# Editing a nanobody against a Chloroflexota transposase-like protein

A loop tyrosine, set among acidic side chains, was the most distinctive residue of the binding site. It belonged to the target, a transposase-like Mu C-terminal domain-containing protein from Chloroflexota, and the binder was a nanobody. All structures and binding outcomes here came from computation, and none was measured.

Target sequence, possibly a single domain of the protein: MLHQHLSRLYATIYSRGEIEVERFCVKQPSMLRGRIAGRLRFYDGSTLEFEEILELQKTRRITKVYYKYHYQHADGTLVFRYDNAPHHPEVPTFPDHLHIEDRVEAAEPPDLSDVLRKIDGLLYPTGQREGTPDKRGGEEDDA

Starting nanobody: EVQLVESGGGVVQPGGSLRLSCVASRITVSRTIMAWYRQTPGNQRDWLATITREGRLHYADSVKGRFTVSRDNAKNTVYLQMNSLRPEDTALYYCRDFGSGYWGQGTLVTVSS

A model of the two together, with the target as the first chain:
Amino acid sequence: MLHQHLSRLYATIYSRGEIEVERFCVKQPSMLRGRIAGRLRFYDGSTLEFEEILELQKTRRITKVYYKYHYQHADGTLVFRYDNAPHHPEVPTFPDHLHIEDRVEAAEPPDLSDVLRKIDGLLYPTGQREGTPDKRGGEEDDA
Amino acid sequence: EVQLVESGGGVVQPGGSLRLSCVASRITVSRTIMAWYRQTPGNQRDWLATITREGRLHYADSVKGRFTVSRDNAKNTVYLQMNSLRPEDTALYYCRDFGSGYWGQGTLVTVSS
Repeated sequence: MLHQHLSRLYATIYSRGEIEVERFCVKQPSMLRGRIAGRLRFYDGSTLEFEEILELQKTRRITKVYYKYHYQHADGTLVFRYDNAPHHPEVPTFPDHLHIEDRVEAAEPPDLSDVLRKIDGLLYPTGQREGTPDKRGGEEDDA
Repeated sequence: EVQLVESGGGVVQPGGSLRLSCVASRITVSRTIMAWYRQTPGNQRDWLATITREGRLHYADSVKGRFTVSRDNAKNTVYLQMNSLRPEDTALYYCRDFGSGYWGQGTLVTVSS
């Protein structure tokens, strides 16, 4: 079950051609617990730093007991962060919440695909994500 | 397979300038996202700058105002103009194509008095 989650995560990250994976780390601090952390760089210099701590339950269900998805501009200014640190009991989704600029909002727990989709909306507001160029130099292009 | 060949590194005094070149083959630099990274001893590569397919430029704060990315599509080459160099700019400099998964060997820049 942890291995299937990791495989899905790998596929999500490495299928994207406009993201540089600057760091990716997987650890198992116990037999029932896994930790995944990484840093993704986008073309404009923005980054997503993420961390997930997963537990395998006795029912064989995987629970994400801790997460942080921290997206920032190239200068380090926060754009948004999803996390479940128990510091905001005022939100209806406690402990799950979203930091956006200087606010904290209710948010359902995301997965990495949800977070990447949100980032795509910020980077490509017209939906033009698919402008990937031809990488084979010397193919017929109009001179 | 993509090939990226960096050149133009050398030894320069603080305050000096260098221009690095990255000649690409098997890709067209105007049709992909190109970036510059550098690496000091200690193993982490740091992002410096990106030029998008559309020619938009993005810079890390540590080099903004001192470094400039450009490209010459006819030569399939990307450049990094480095001005006002400092000792902390001493590093191995790499050119990067985001879509390739490939790193070149880099070009060494040493800034020392």

Numbering ran sequentially along each chain and followed no antibody scheme. In the starting model, the target's Tyr43 lay against binder Ile33 from the first binding loop (CDR1) and Thr50, Thr52 and His58 from the second (CDR2). In the third (CDR3), binder Arg96 formed a salt bridge with target Glu20, and binder Phe98 rested on target Glu18, Glu20, Arg41 and Phe42. Each variant was made from, and compared with, the parent sequence, meaning the best design up to that point.

1. With R26K and H58F, the modelled interaction got stronger, and both edits entered the parent sequence. Binder position 26, in CDR1, had no lasting target contact as either arginine or lysine. In CDR2, Phe58 lay against target Tyr43 and Asp44, as His58 had. A less polar ring may have suited the tyrosine better, although neither edit was tested alone.

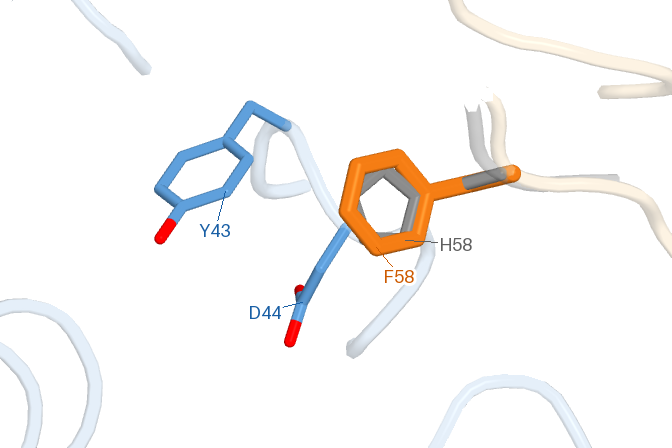
The H58F edit beside target Tyr43 and Asp44, with the old side chain in gray, the new one in orange and target residues in blue. Dashes in these pictures mark polar contacts in a single prediction; the description keeps to bonds found in a majority of the models.

2. F58M made the modelled interaction much weaker, so Phe58 stayed. Its ring had rested on target Tyr43 and Asp44, whereas the methionine variant could not be placed reliably on the target. Methionine is also hydrophobic, but it is flexible and has no flat face, which suggested that shape mattered at this CDR2 position.

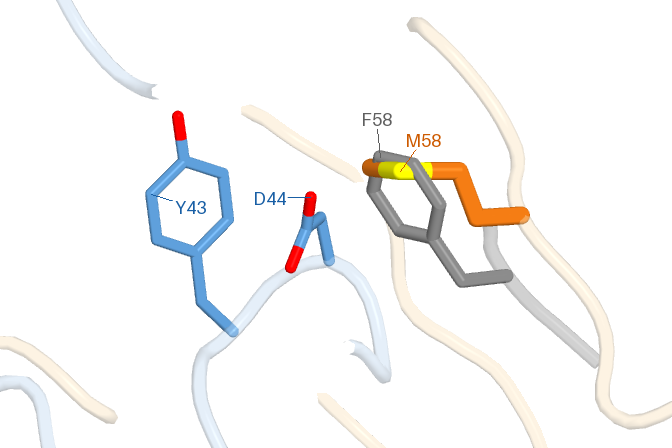
The F58M edit with target Tyr43 and Asp44.

3. S100P strengthened the modelled interaction and was carried forward. In CDR3, Ser100 had only grazed target Glu20, while Pro100 settled against target Tyr14. Proline restricts the backbone and often sits well on aromatic rings, and either property could have helped. The binder's framework Asp61 also lost its contact with target Asp75, possibly easing repulsion between the negative charges.

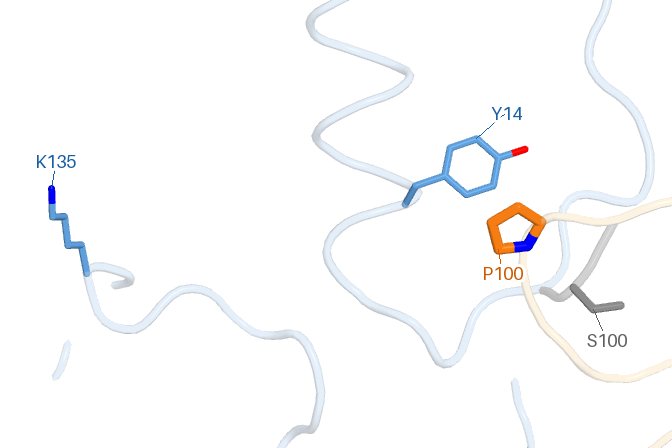
The S100P edit with target Tyr14 and Lys135.

4. R53Y, F98Q and P100L together left the modelled interaction much weaker and were discarded. In the parent sequence, CDR2's Arg53 had formed a salt bridge with target Glu18. In CDR3, Phe98 had covered target Ile19, Glu20, Arg41 and Phe42, and Pro100 had met target Tyr14. No dependable arrangement emerged for the variant. Trading a well-packed ring for polar glutamine was a plausible cause, but the effects of the edits could not be separated.

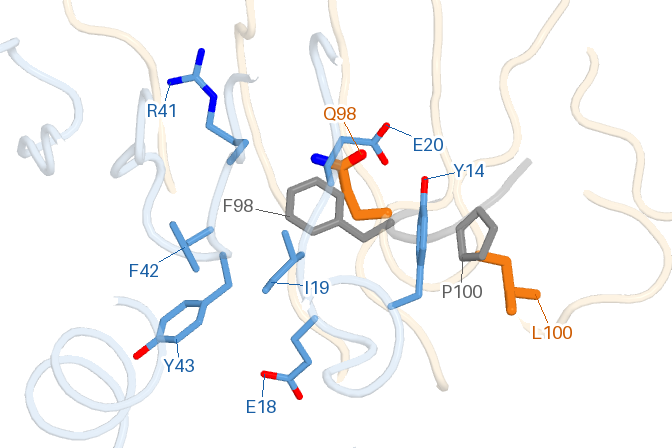
F98Q and P100L laid onto the parent's pose, with target residues including Tyr14, Glu20, Arg41 and Phe42.

5. T52V, E54R and P100K gave a stronger modelled interaction, and this variant became the parent sequence. In CDR2, Val52 kept threonine's contact with target Tyr43 and added target Ala143. Binder Arg54 brushed target Glu140 and Asp141, where Glu54 had had no regular partner. In CDR3, Lys100 gave up proline's contact with target Tyr14 and only skimmed target Glu20. The nanobody also shifted: its Tyr37 met target Glu20, its Phe98 reached target Glu18, and its Thr50 hydrogen-bonded to the backbone of target Tyr43, while its Arg56 left that tyrosine. Added positive charge may have suited the acidic surface, though no single edit could be credited.

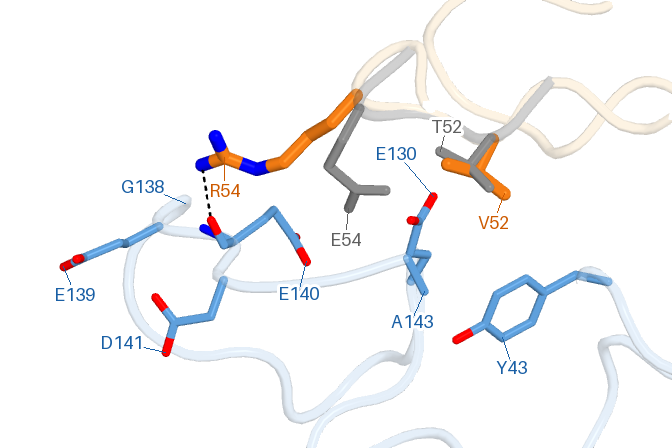
T52V and E54R, with the old binder laid onto the new pose, near target residues including Tyr43, Glu140, Asp141 and Ala143.

6. The combination of V52I, R53L and F98W weakened the modelled interaction sharply and was dropped. Binder Val52 had touched target Tyr43 and Ala143, and binder Arg53 had formed salt bridges with target Glu18 and Glu130. Binder Phe98 had lain across the target stretches Glu18 to Glu20 and Arg41 to Tyr43. The variant had no trustworthy placement, so crowding by the larger isoleucine or tryptophan remained only a possibility.

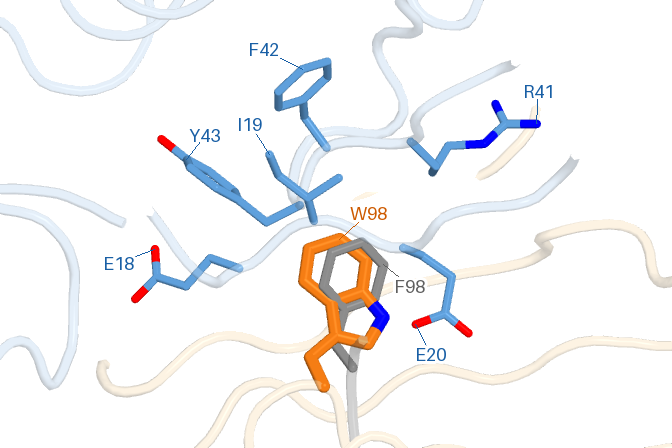
F98W laid onto the parent's pose, with target Glu18 to Glu20 and Arg41 to Tyr43.

7. F98L alone made the modelled interaction much weaker, and Phe98 was retained. With leucine in place of the CDR3 ring that had spanned target Glu18 to Glu20 and Arg41 to Tyr43, the model found no convincing complex. Leucine kept the hydrophobic character but probably could not cover the same surface. Charged residues such as glutamate and arginine have nonpolar stems on which a broad ring can rest.

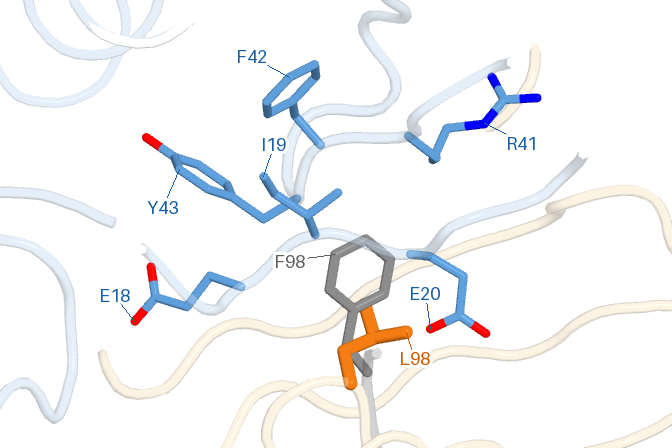
F98L laid onto the parent's pose, with target Glu18 to Glu20 and Arg41 to Tyr43.

8. F58H and K100S restored two starting residues, and the modelled interaction got much weaker. Neither was kept. Binder Phe58 had leaned on target Tyr43 and Asp44, while binder Lys100 had made only glancing contact with target Glu20. The variant's position on the target was uncertain. The result agreed with a preference for phenylalanine at 58, although losing the lysine's charge may also have counted.

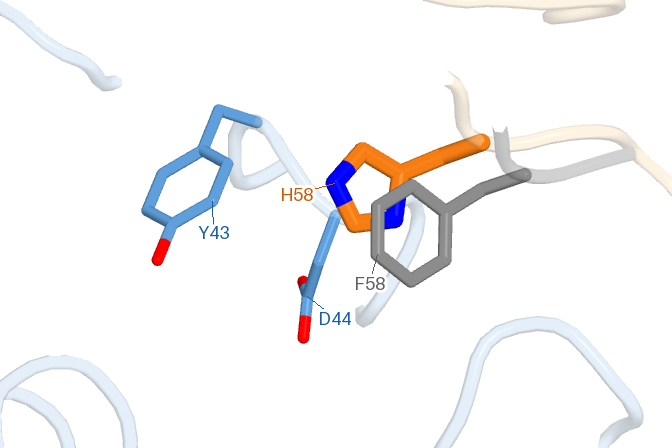
The F58H edit with target Tyr43 and Asp44.

9. After I33Q, the modelled interaction was much weaker, and the parent sequence stood. In CDR1, Ile33 had nestled against target Glu18 and Tyr43. Gln33 still touched the tyrosine and formed a hydrogen bond to the glutamate, so the contacts alone did not explain the loss. A polar group must shed water to enter an interface, and the new bond may not have repaid that cost.

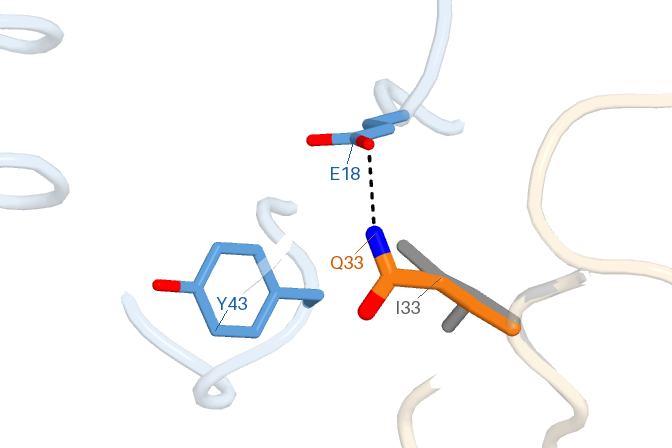
The I33Q edit, with the old binder laid onto the new pose, beside target Glu18 and Tyr43.

10. G99R greatly weakened the modelled interaction and was set aside. The backbone of Gly99, in CDR3, had hydrogen-bonded to target Glu20. Arg99 instead lay against target Gly17 and bonded to its backbone. Binder Arg96 gained packing against target Glu20, but binder Tyr37 lost it, and target Glu18 lost both its contact with binder Ile33 and its salt bridge with binder Arg53. Fitting in a long side chain apparently disturbed the neighbouring contacts, even though its charge complemented the site.

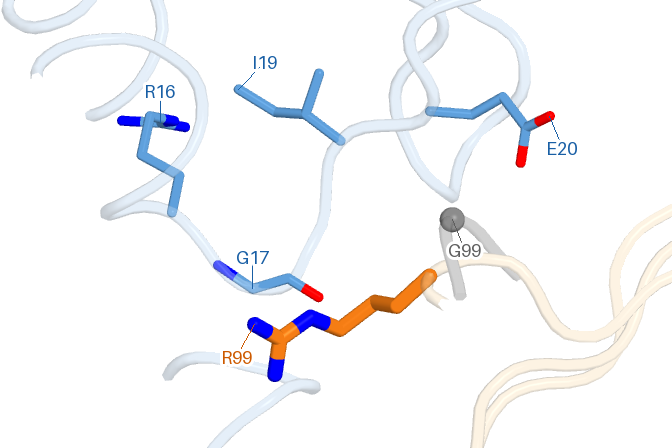
The G99R edit with target Arg16, Gly17, Ile19 and Glu20.

11. With R53K, R56N and F98M, the modelled interaction became far weaker, and none of the edits was adopted. In CDR2, Arg53 had paired with target Glu18 and Glu130, and Arg56 with target Asp142. In CDR3, Phe98 had occupied its patch around target Glu20 and Phe42. The variant yielded no reliable structure of the complex. Given the result of F98L, losing the ring could have been enough, but the CDR2 edits were not tested separately.

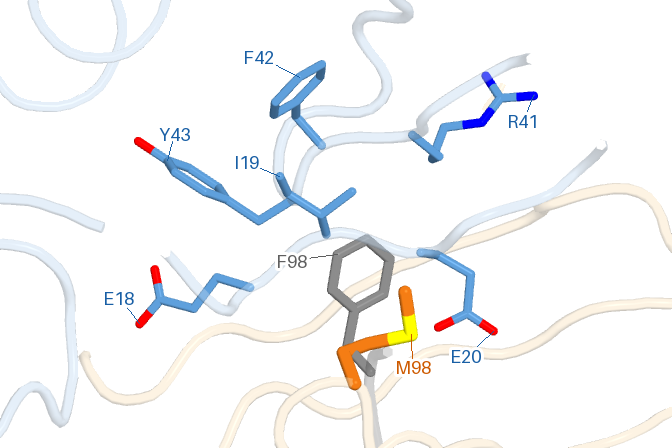
F98M laid onto the parent's pose, with target Glu18 to Glu20 and Arg41 to Tyr43.

12. R96E produced a much weaker modelled interaction, so Arg96 remained. This CDR3 arginine had formed a salt bridge with Glu20, on a strand of the target, and after the charge reversal the nanobody could not be positioned with confidence. The edit probably replaced an attraction with repulsion between carboxylates.

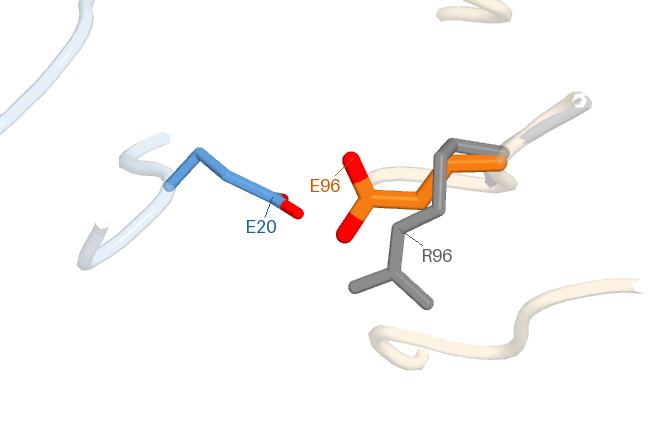
R96E laid onto the parent's pose, with target Glu20.

13. Pairing I33N with R54H made the modelled interaction much weaker, leaving the parent sequence unchanged. In CDR1, Asn33 kept isoleucine's contact with target Tyr43 but lost the one with target Glu18. In CDR2, His54 rested on target Glu140, which arginine had only brushed. The nanobody moved, and its Tyr37 parted from target Glu20. As with I33Q, a polar amide seemed a poor substitute for isoleucine, though reduced positive charge at 54 may have contributed.

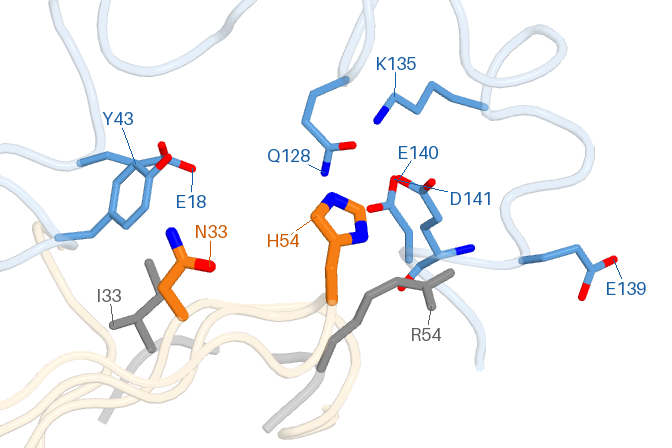
R54H and I33N with target residues including Glu18, Tyr43, Glu140 and Asp141.

14. R53A made the modelled interaction stronger and joined the parent sequence. In CDR2, Arg53 had formed salt bridges with target Glu18 and Glu130 and a hydrogen bond to the latter's backbone. Ala53 gave up the bridges, made a backbone-to-backbone hydrogen bond with target Glu130, and lay against target Gly131 and Thr132. As the nanobody shifted, its Ile33 also reached target Glu130 and Gly131. The small side chain probably let this target loop come closer, a fit that may have been worth more than the charge pairs.

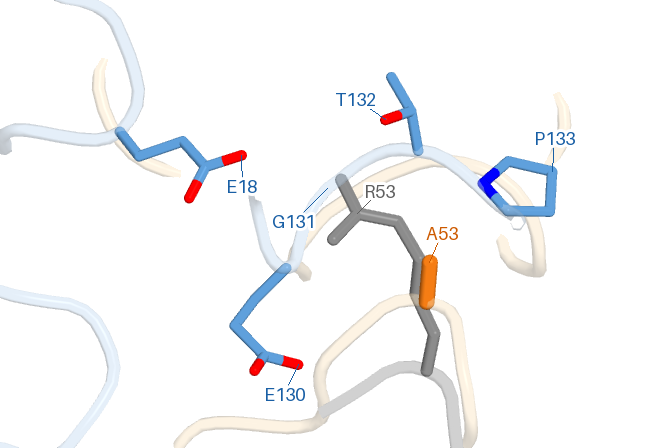
The R53A edit with target Glu18 and Glu130 to Pro133.

15. R96I left the modelled interaction far weaker and was not kept. The salt bridge from CDR3 to target Glu20 vanished, and Ile96 found no lasting partner. The nanobody shifted, and its Tyr37 also lost contact with that glutamate. Because isoleucine is neutral, the result suggested that repulsion was not the whole explanation for R96E, and that the arginine itself was valuable.

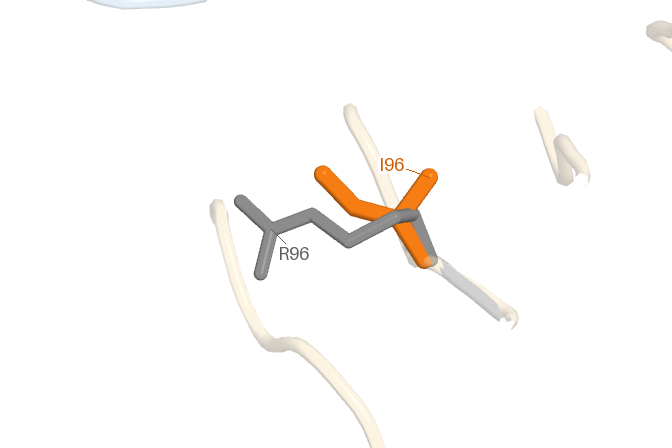
The R96I edit, with the old binder laid onto the new pose and no target residue near enough to be drawn.

The best design overall was variant 14, which carried R26K, T52V, R53A, E54R, H58F and S100K relative to the start. Its modelled interaction was much stronger than that of the starting nanobody, and its interface was predicted with confidence.

Final nanobody: EVQLVESGGGVVQPGGSLRLSCVASKITVSRTIMAWYRQTPGNQRDWLATIVARGRLFYADSVKGRFTVSRDNAKNTVYLQMNSLRPEDTALYYCRDFGKGYWGQGTLVTVSS

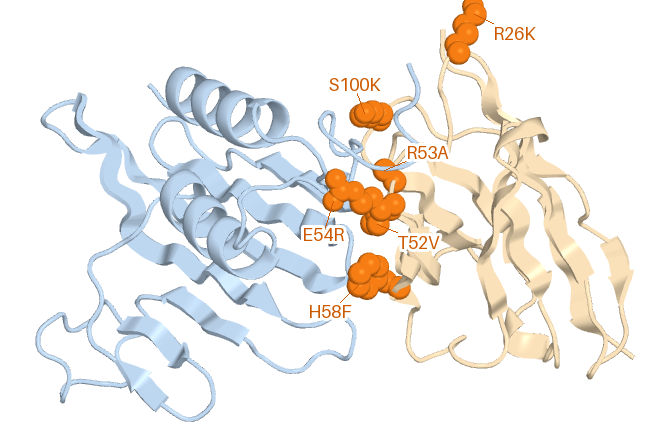
The whole final complex, with the target in pale blue, the binder in pale orange and the side chains that differ from the start as orange spheres.

Against this target, the predictions favored a CDR3 fitted closely around target Glu20. That meant binder Arg96 for the salt bridge, Gly99 for a backbone hydrogen bond without added bulk, and Phe98 to cover target Glu18 to Glu20 and Arg41 to Tyr43. Around target Tyr43, they favored nonpolar binder side chains, isoleucine at 33 and phenylalanine at 58, alongside the hydrogen bond from binder Thr50. At binder position 53, they preferred a small alanine against the target's Glu130 to Thr132 loop.

Binder Val52, Arg54 and Lys100 were favored as a group, so their individual worth stayed uncertain. The binder's framework also contributed, though these positions were never edited: Tyr37 hydrogen-bonded to target Glu22, Gln44 did so to target Arg39, and Trp47 lay over target Arg41, Asp44, Gly45 and Ala74.

In the binder, the predictions argued against polar amides at 33, replacing phenylalanine at 58 or 98, removing the positive charge at 96, and putting a long side chain at 99. Even on this acidic surface, they appeared to favor positive charge only where it left the close packing intact.